Researcher: The surface this binder covers spans strands and helices of a bacterial virulence factor domain-containing protein. The binder is a 64-residue minibinder.

Target: MAKVQILYWQDIPSVVEARDENGVHKELLSERFQELIDLIAMKTKLAGTDEYLMEWAKGKRYEVDGSAEEVAKSVKDDFESQYKEIRKRELAKAVG

Starting binder: SGAEKARRVYLHTRAVLVKFGLPEQIKELDKFYEEYSKNKPISDKEATKILYEIEALVLMDNVQ

This is the structural model for those sequences.
């Protein structure tokens, strides 16, 4: 059983952290997620502001069966599979 | 350009380190960027990737 927490900018995930009895394992999402964050921050004029930094937040911790490493990689893979949907959703919010 | 993107990401990463008061990491970041920009030992894309990774890990460790 691992406890999971995800780092977000607005609703865009960036890092998955999972913790079990043996320690902590982190998985960074692929570069395209940070590129998306930067794109939206520039489009909405948040880049270089305190408001940009205030948008970083961690999600609620939740539990998943497995080791910290297995769980972090699995959660990362789920986000990676959703990248195009996440990009479409978040760009629509920025324009709207 | 790839170099302009790397510069922007560097400045943004640096602002994060300043926000969290991480002077030794700022020194290491500045040294990394100076070497990249002067000597180009790695591509613009690889430099950008490294800068994003530094930023992400710092944020994970310091955001509540």
């Amino acid at each position: 059983m691992a406890k999971v927490q995800i780092l977000y900018w607005q609703d865009i995930p960036s890092v998955v952290e999972a913790r079990d009895e043996n320690g902590v394992h982190k998985e960074l999402l692929s570069e395209r997620f940070q590129e998306l964050i930067d794109l939206i921050a520039m489009k909405t004029k948040l880049a270089g502001t305190d408001e940009y930094l205030m948008e970083w937040a961690k999600g609620k911790r939740y539990e998943v069966d497995g080791s910290a490493e297995e769980v972090a990689k699995s959660v990362k893979d789920d986000f990676e599979s959703q990248y195009k949907e996440i990009r479409k959703r978040e760009l629509a919010k920025a324009v709207g | 350009s790839g170099a302009e993107k790397a510069r922007r990401v560097y400045l943004h990463t640096r602002a994060v380190l300043v926000k969290f008061g991480l002077p030794e990491q700022i020194k290491e970041l500045d040294k990394f960027y100076e070497e990249y920009s002067k000597n180009k030992p790695i591509s613009d894309k690889e430099a950008t990737k490294i800068l994003y990774e530094i930023e992400a890990l710092v944020l994970m460790d310091n955001v509540q």

Modeller: Every structure and outcome here comes from computed predictions of the interface, not from measured affinities. Each mutant is compared with the running best, initially the starting binder.

Researcher: Binder Gln64, in the terminal loop, only grazes target Lys58. How does binding shift, if at all, with glutamine 64 to tryptophan?

Modeller: It is predicted to shift downward. Tryptophan also just grazes Lys58, so its bulk apparently adds nothing, while binder Arg8 loses contact with target Met42.

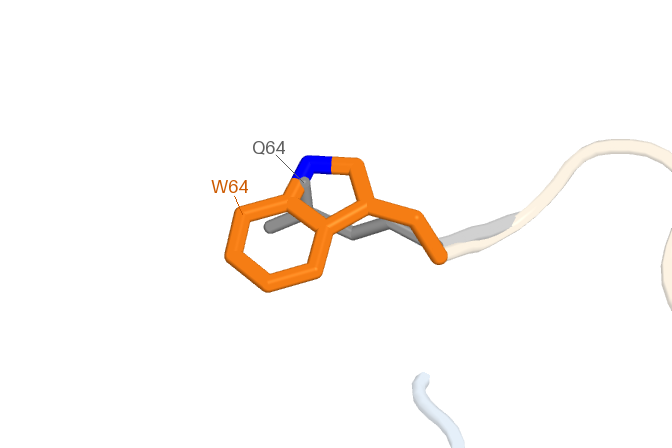
Glutamine 64 to tryptophan, with the old side chain gray and the new orange; target residues, blue in close-ups, are too distant to appear here. Dashes in these pictures mark polar contacts in a single prediction; the description keeps to bonds found in a majority of the models.

Researcher: Binder Met60, in helix 3, lies against target Leu7, Val15, Glu17 and Lys58, with a backbone hydrogen bond to Lys58. Does binding rise after methionine 60 to tyrosine?

Modeller: No, predicted binding stays about flat. Tyrosine keeps those contacts, reaches target Lys26 and hydrogen-bonds to Glu17. It seems an adequate substitute, but methionine stays.

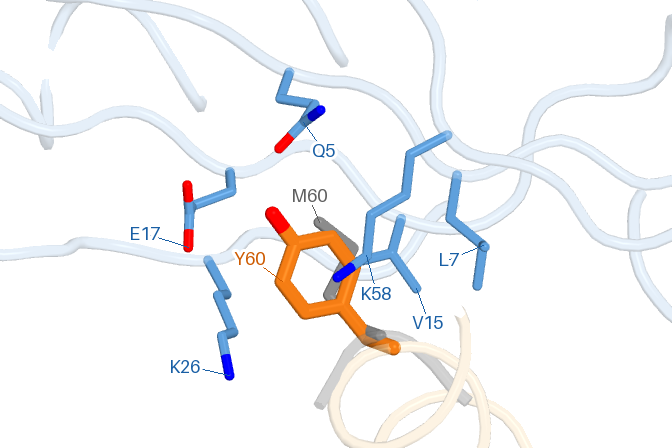
Methionine 60 to tyrosine, among target Leu7, Val15, Glu17, Lys26 and Lys58.

Researcher: Binder Glu55, in helix 3, hydrogen-bonds to target Tyr52. Is glutamate 55 to isoleucine a downgrade from the running best?

Modeller: Yes, a predicted downgrade. Isoleucine finds no lasting contact with the target. Its side chain cannot accept a hydrogen bond from the tyrosine hydroxyl, which probably explains the cost.

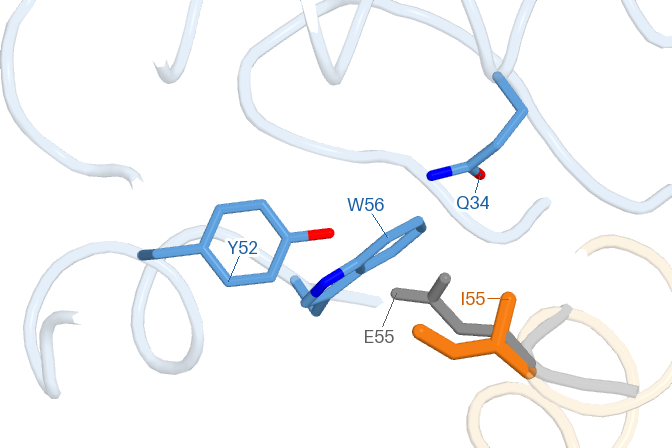
Glutamate 55 to isoleucine, with target Gln34, Tyr52 and Trp56.

Researcher: Binder Leu57, in helix 3, rests on target Leu28. Would leucine 57 to serine raise or lower binding?

Modeller: Lower it, the prediction says. Serine leaves Leu28 and only brushes target Lys26. It is probably too small and polar to cover that hydrophobic strand residue.

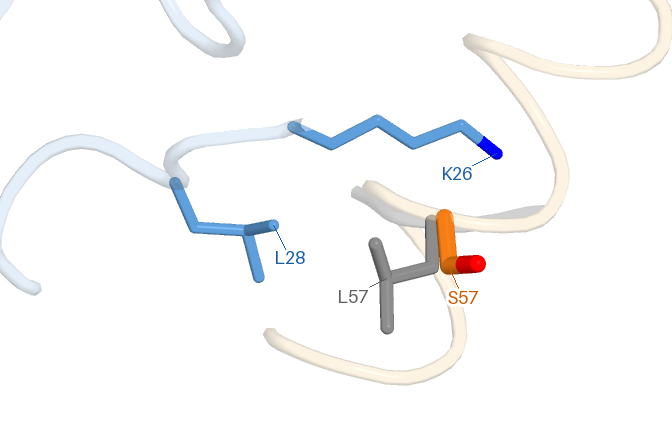
Leucine 57 to serine, near target Lys26 and Leu28.

Researcher: Binder Glu53, a turn earlier, also touches target Leu28. Would glutamate 53 to leucine be a gain or a loss?

Modeller: A loss in predicted binding. The new leucine still meets Leu28, a chemically reasonable pairing, so the contacts don't explain this result.

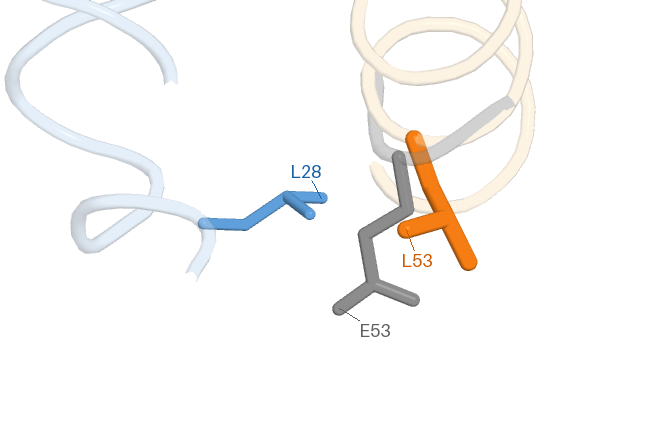
Glutamate 53 to leucine, beside target Leu28.

Researcher: Back to binder Met60, lying across target Leu7, Val15, Glu17 and Lys58. What's methionine 60 to glutamine likely to do?

Modeller: Likely diminish binding, as modelled. Glutamine hydrogen-bonds to Glu17, touches target Leu7, Val15 and Lys26, and keeps the backbone bond, but stops packing against Lys58. That loss, and a polar amide beside hydrophobic residues, may outweigh the new bond.

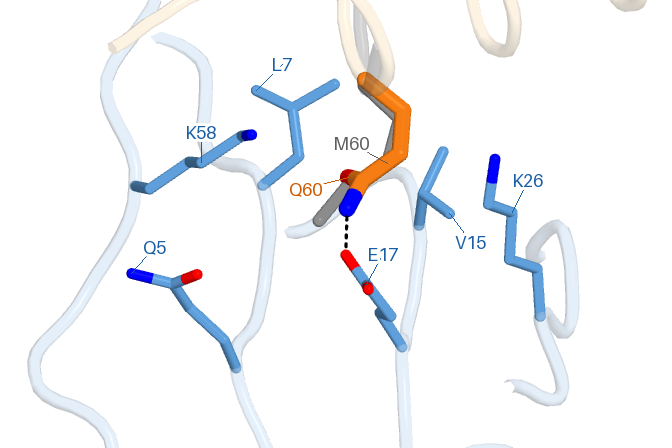
Methionine 60 to glutamine, among target Leu7, Val15, Glu17, Lys26 and Lys58.

Researcher: How does binding shift with leucine 57 to histidine, where the binder meets target Leu28?

Modeller: It isn't predicted to shift appreciably. Unlike serine, histidine keeps the Leu28 contact, suggesting that enough bulk matters more here than strict hydrophobicity. Leucine stays.

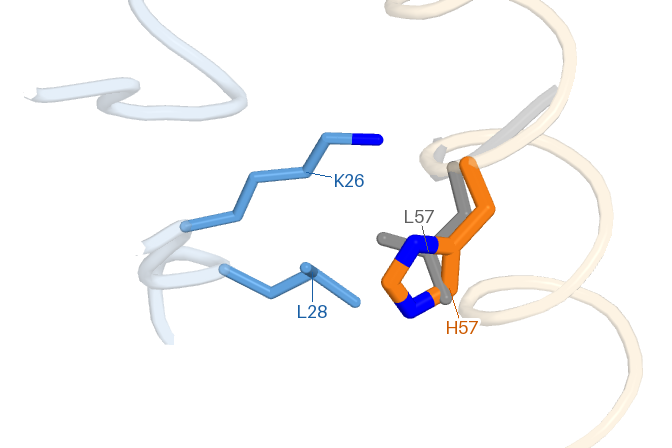
Leucine 57 to histidine, near target Lys26 and Leu28.

Researcher: Binder Lys5, in helix 1, forms a salt bridge with target Glu35. Does binding rise after lysine 5 to leucine?

Modeller: No, it stays roughly flat in the prediction. Leucine gives up the bridge and skims target Asp38, while binder Met60 picks up target Gln5. The bridge appears dispensable, though the running best keeps its lysine.

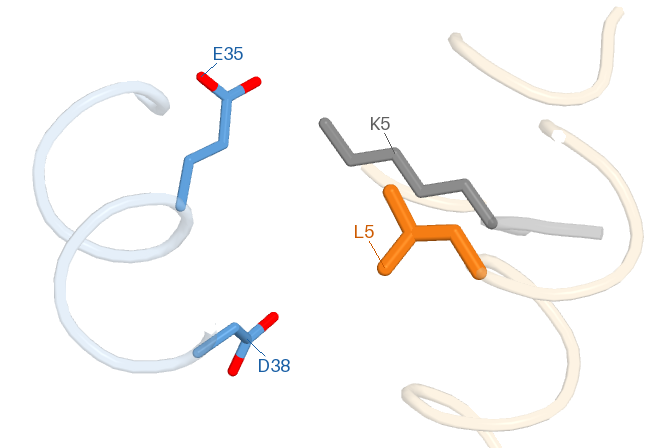
Lysine 5 to leucine, with target Glu35 and Asp38.

Researcher: The binder's own Tyr52, in helix 3, lies along target Glu31, Gln34, Glu35 and Asp38, hydrogen-bonding to Asp38. Is tyrosine 52 to phenylalanine a downgrade?

Modeller: No, a predicted upgrade, and it becomes the running best. The ring keeps its packing without the hydrogen bond. Binder His12 gains contact with target Ala47 and a hydrogen bond to the target Gly48 backbone, and binder Lys49 meets Glu31. Binder Lys19 and Ala56 leave target Leu53 and Leu28, respectively. Dropping the hydroxyl may let the binder settle more favorably.

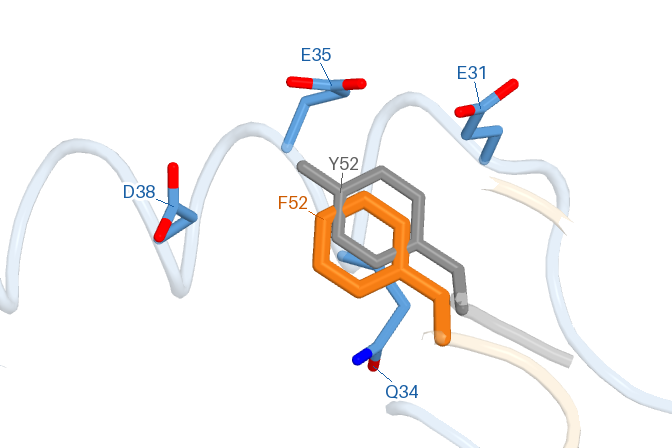
Tyrosine 52 to phenylalanine, with target Glu31, Gln34, Glu35 and Asp38.

Researcher: In that design, binder Leu59 in helix 3 contacts target Leu7 and Trp56. Would leucine 59 to alanine be a gain or a loss?

Modeller: A computed gain, carried forward alongside Phe52. Alanine still touches both residues. Binder Ala15 now meets target Leu53, and binder Glu55 packs against target Tyr52 and hydrogen-bonds to Trp56, although binder Leu57 leaves target Leu28. A smaller side chain may let the surfaces draw closer.

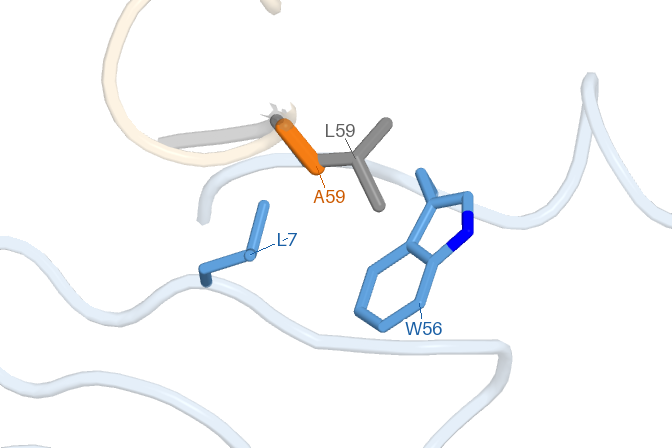
Leucine 59 to alanine, beside target Leu7 and Trp56.

Researcher: Binder Met60 still covers target Leu7, Val15, Glu17 and Lys58. What's methionine 60 to leucine likely to do?

Modeller: Diminish predicted binding sharply. Leucine keeps the backbone bond and most contacts, but trades packing against Lys58 for target Lys26. Glutamine also loses that packing, whereas tyrosine keeps it, so reach and shape probably matter beyond hydrophobicity.

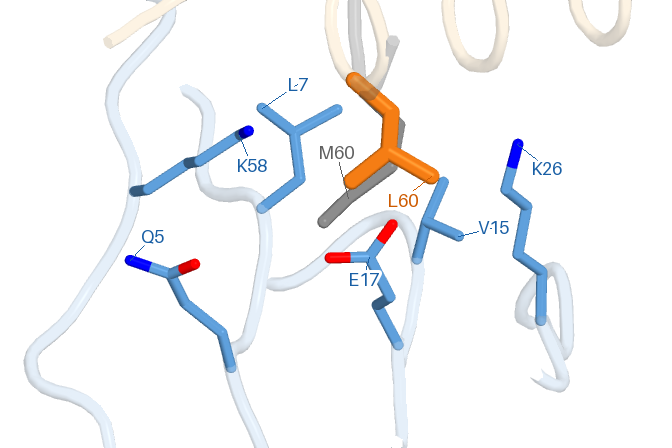
Methionine 60 to leucine, among target Leu7, Val15, Glu17, Lys26 and Lys58.

Researcher: Binder Arg8, in helix 1, forms a salt bridge with target Asp38 and leans on target Met42. How does binding shift with arginine 8 to asparagine?

Modeller: It shifts far downward in the prediction. Asparagine holds no stable target contact. Short and neutral, it presumably replaces neither arginine's charge nor its long packing surface.

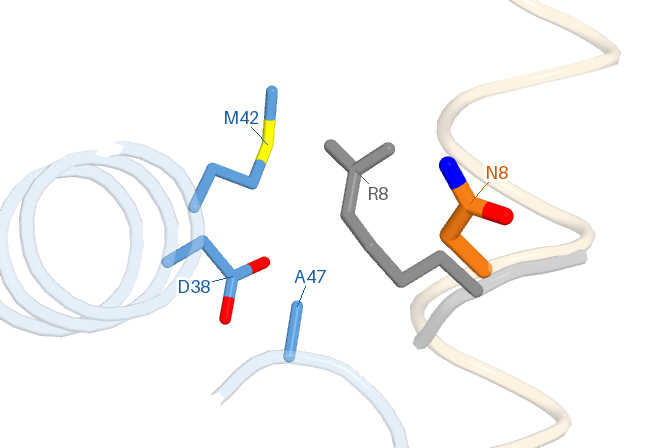
Arginine 8 to asparagine, with target Asp38, Met42 and Ala47.

Researcher: At that same contact with target Asp38 and Met42, does binding rise after arginine 8 to glutamate?

Modeller: No, computed binding falls steeply. Glutamate scarcely reaches Met42, and its negative charge probably repels Asp38. Binder Lys5 switches its salt bridge from target Glu35 to Asp38, apparently without making up for arginine.

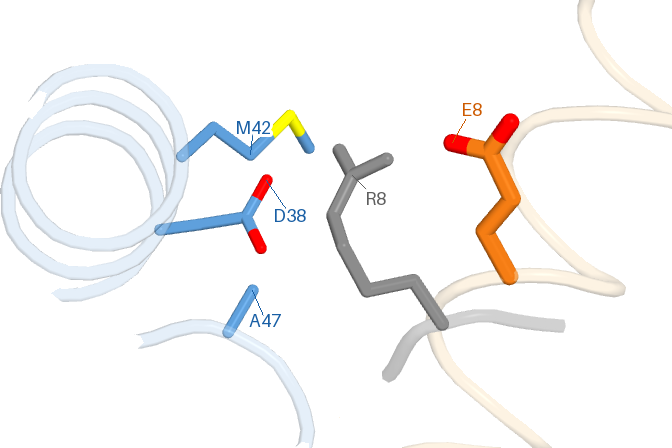
Arginine 8 to glutamate, with target Asp38, Met42 and Ala47.

Researcher: Binder Lys49, in helix 3, lies against target Glu31. Relative to the running best, would lysine 49 to asparagine raise or lower binding?

Modeller: It is expected to lower it greatly. Asparagine hardly reaches Glu31, and binder Phe52 loses that contact too. A long, positive side chain probably suits this acidic helix, even without a modelled salt bridge.

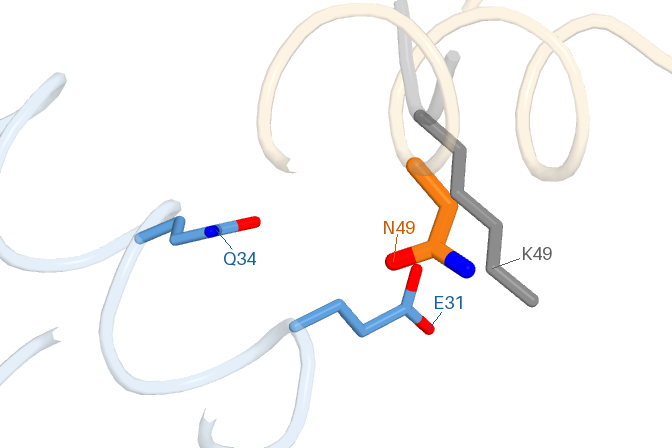
Lysine 49 to asparagine, near target Glu31 and Gln34.

Researcher: Binder Ala15, in helix 1, touches target Leu53. Would alanine 15 to arginine be a gain or a loss?

Modeller: A predicted loss. Arginine keeps the Leu53 contact and adds a salt bridge with target Asp50, so the contacts alone don't account for it. Confining a large, flexible side chain may cost more than the bridge returns.

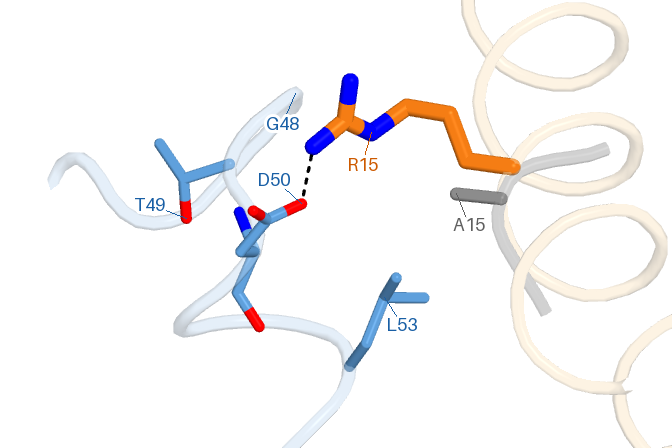
Alanine 15 to arginine, with target Gly48, Thr49, Asp50 and Leu53.

Researcher: Next door, binder Val16 only brushes target Leu53 and Trp56. Would valine 16 to leucine raise or lower binding?

Modeller: Raise it, by prediction, and the change is kept. Leucine packs against both residues, its extra length probably filling a hydrophobic gap. Binder Leu57 also regains target Leu28, though binder Glu55 loses its hydrogen bond to Trp56.

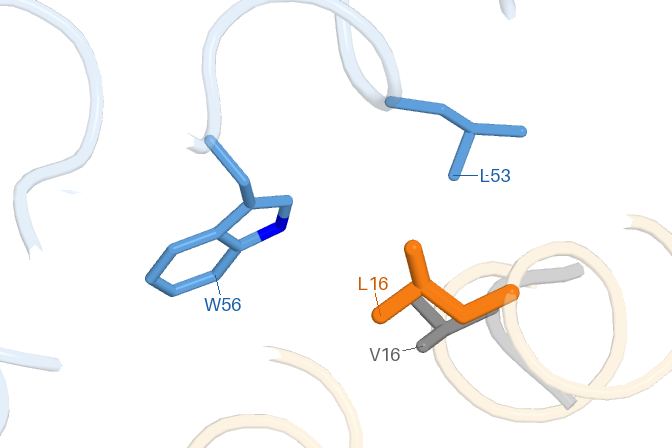
Valine 16 to leucine, beside target Leu53 and Trp56.

Researcher: Which mutant ranks best overall?

Modeller: The one combining tyrosine 52 to phenylalanine, leucine 59 to alanine and valine 16 to leucine. It ranks far above the start, with a confidently predicted interface.

Final binder: SGAEKARRVYLHTRALLVKFGLPEQIKELDKFYEEYSKNKPISDKEATKILFEIEALVAMDNVQ

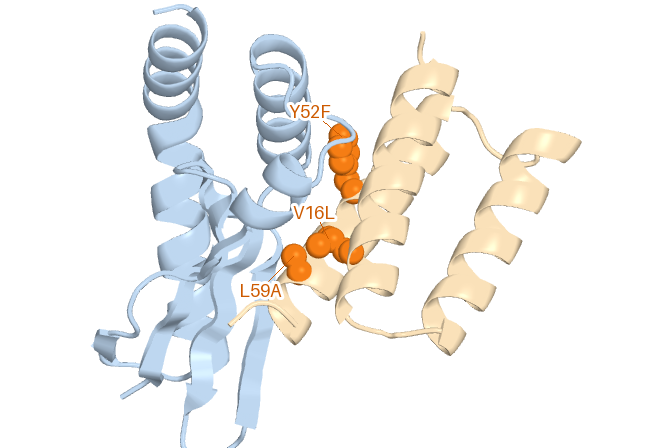
The final complex, with the target pale blue, the binder pale orange and the side chains that differ from the start as orange spheres.

Researcher: What does this target want from a binder?

Modeller: Along the target's acidic helix, the predictions favor long, positive side chains at binder positions 8 and 49, and phenylalanine over tyrosine at 52. Across the strands, they favor methionine at binder position 60, with tyrosine comparable in the starting design, and some bulk at 57. Around target Leu53 and Trp56, size needs matching to the space: alanine at binder positions 15 and 59, but leucine at 16. Binder Glu55 supplies a hydrogen-bond acceptor for target Tyr52.

The predictions argue most strongly against asparagine or glutamate at binder position 8, asparagine at 49 and leucine at 60. They also disfavor glutamine at 60, arginine at 15, serine at 57 and the hydrophobic replacements tried at 53, 55 and 64. An added salt bridge or hydrogen bond appears to count for little here unless the side chain also fits.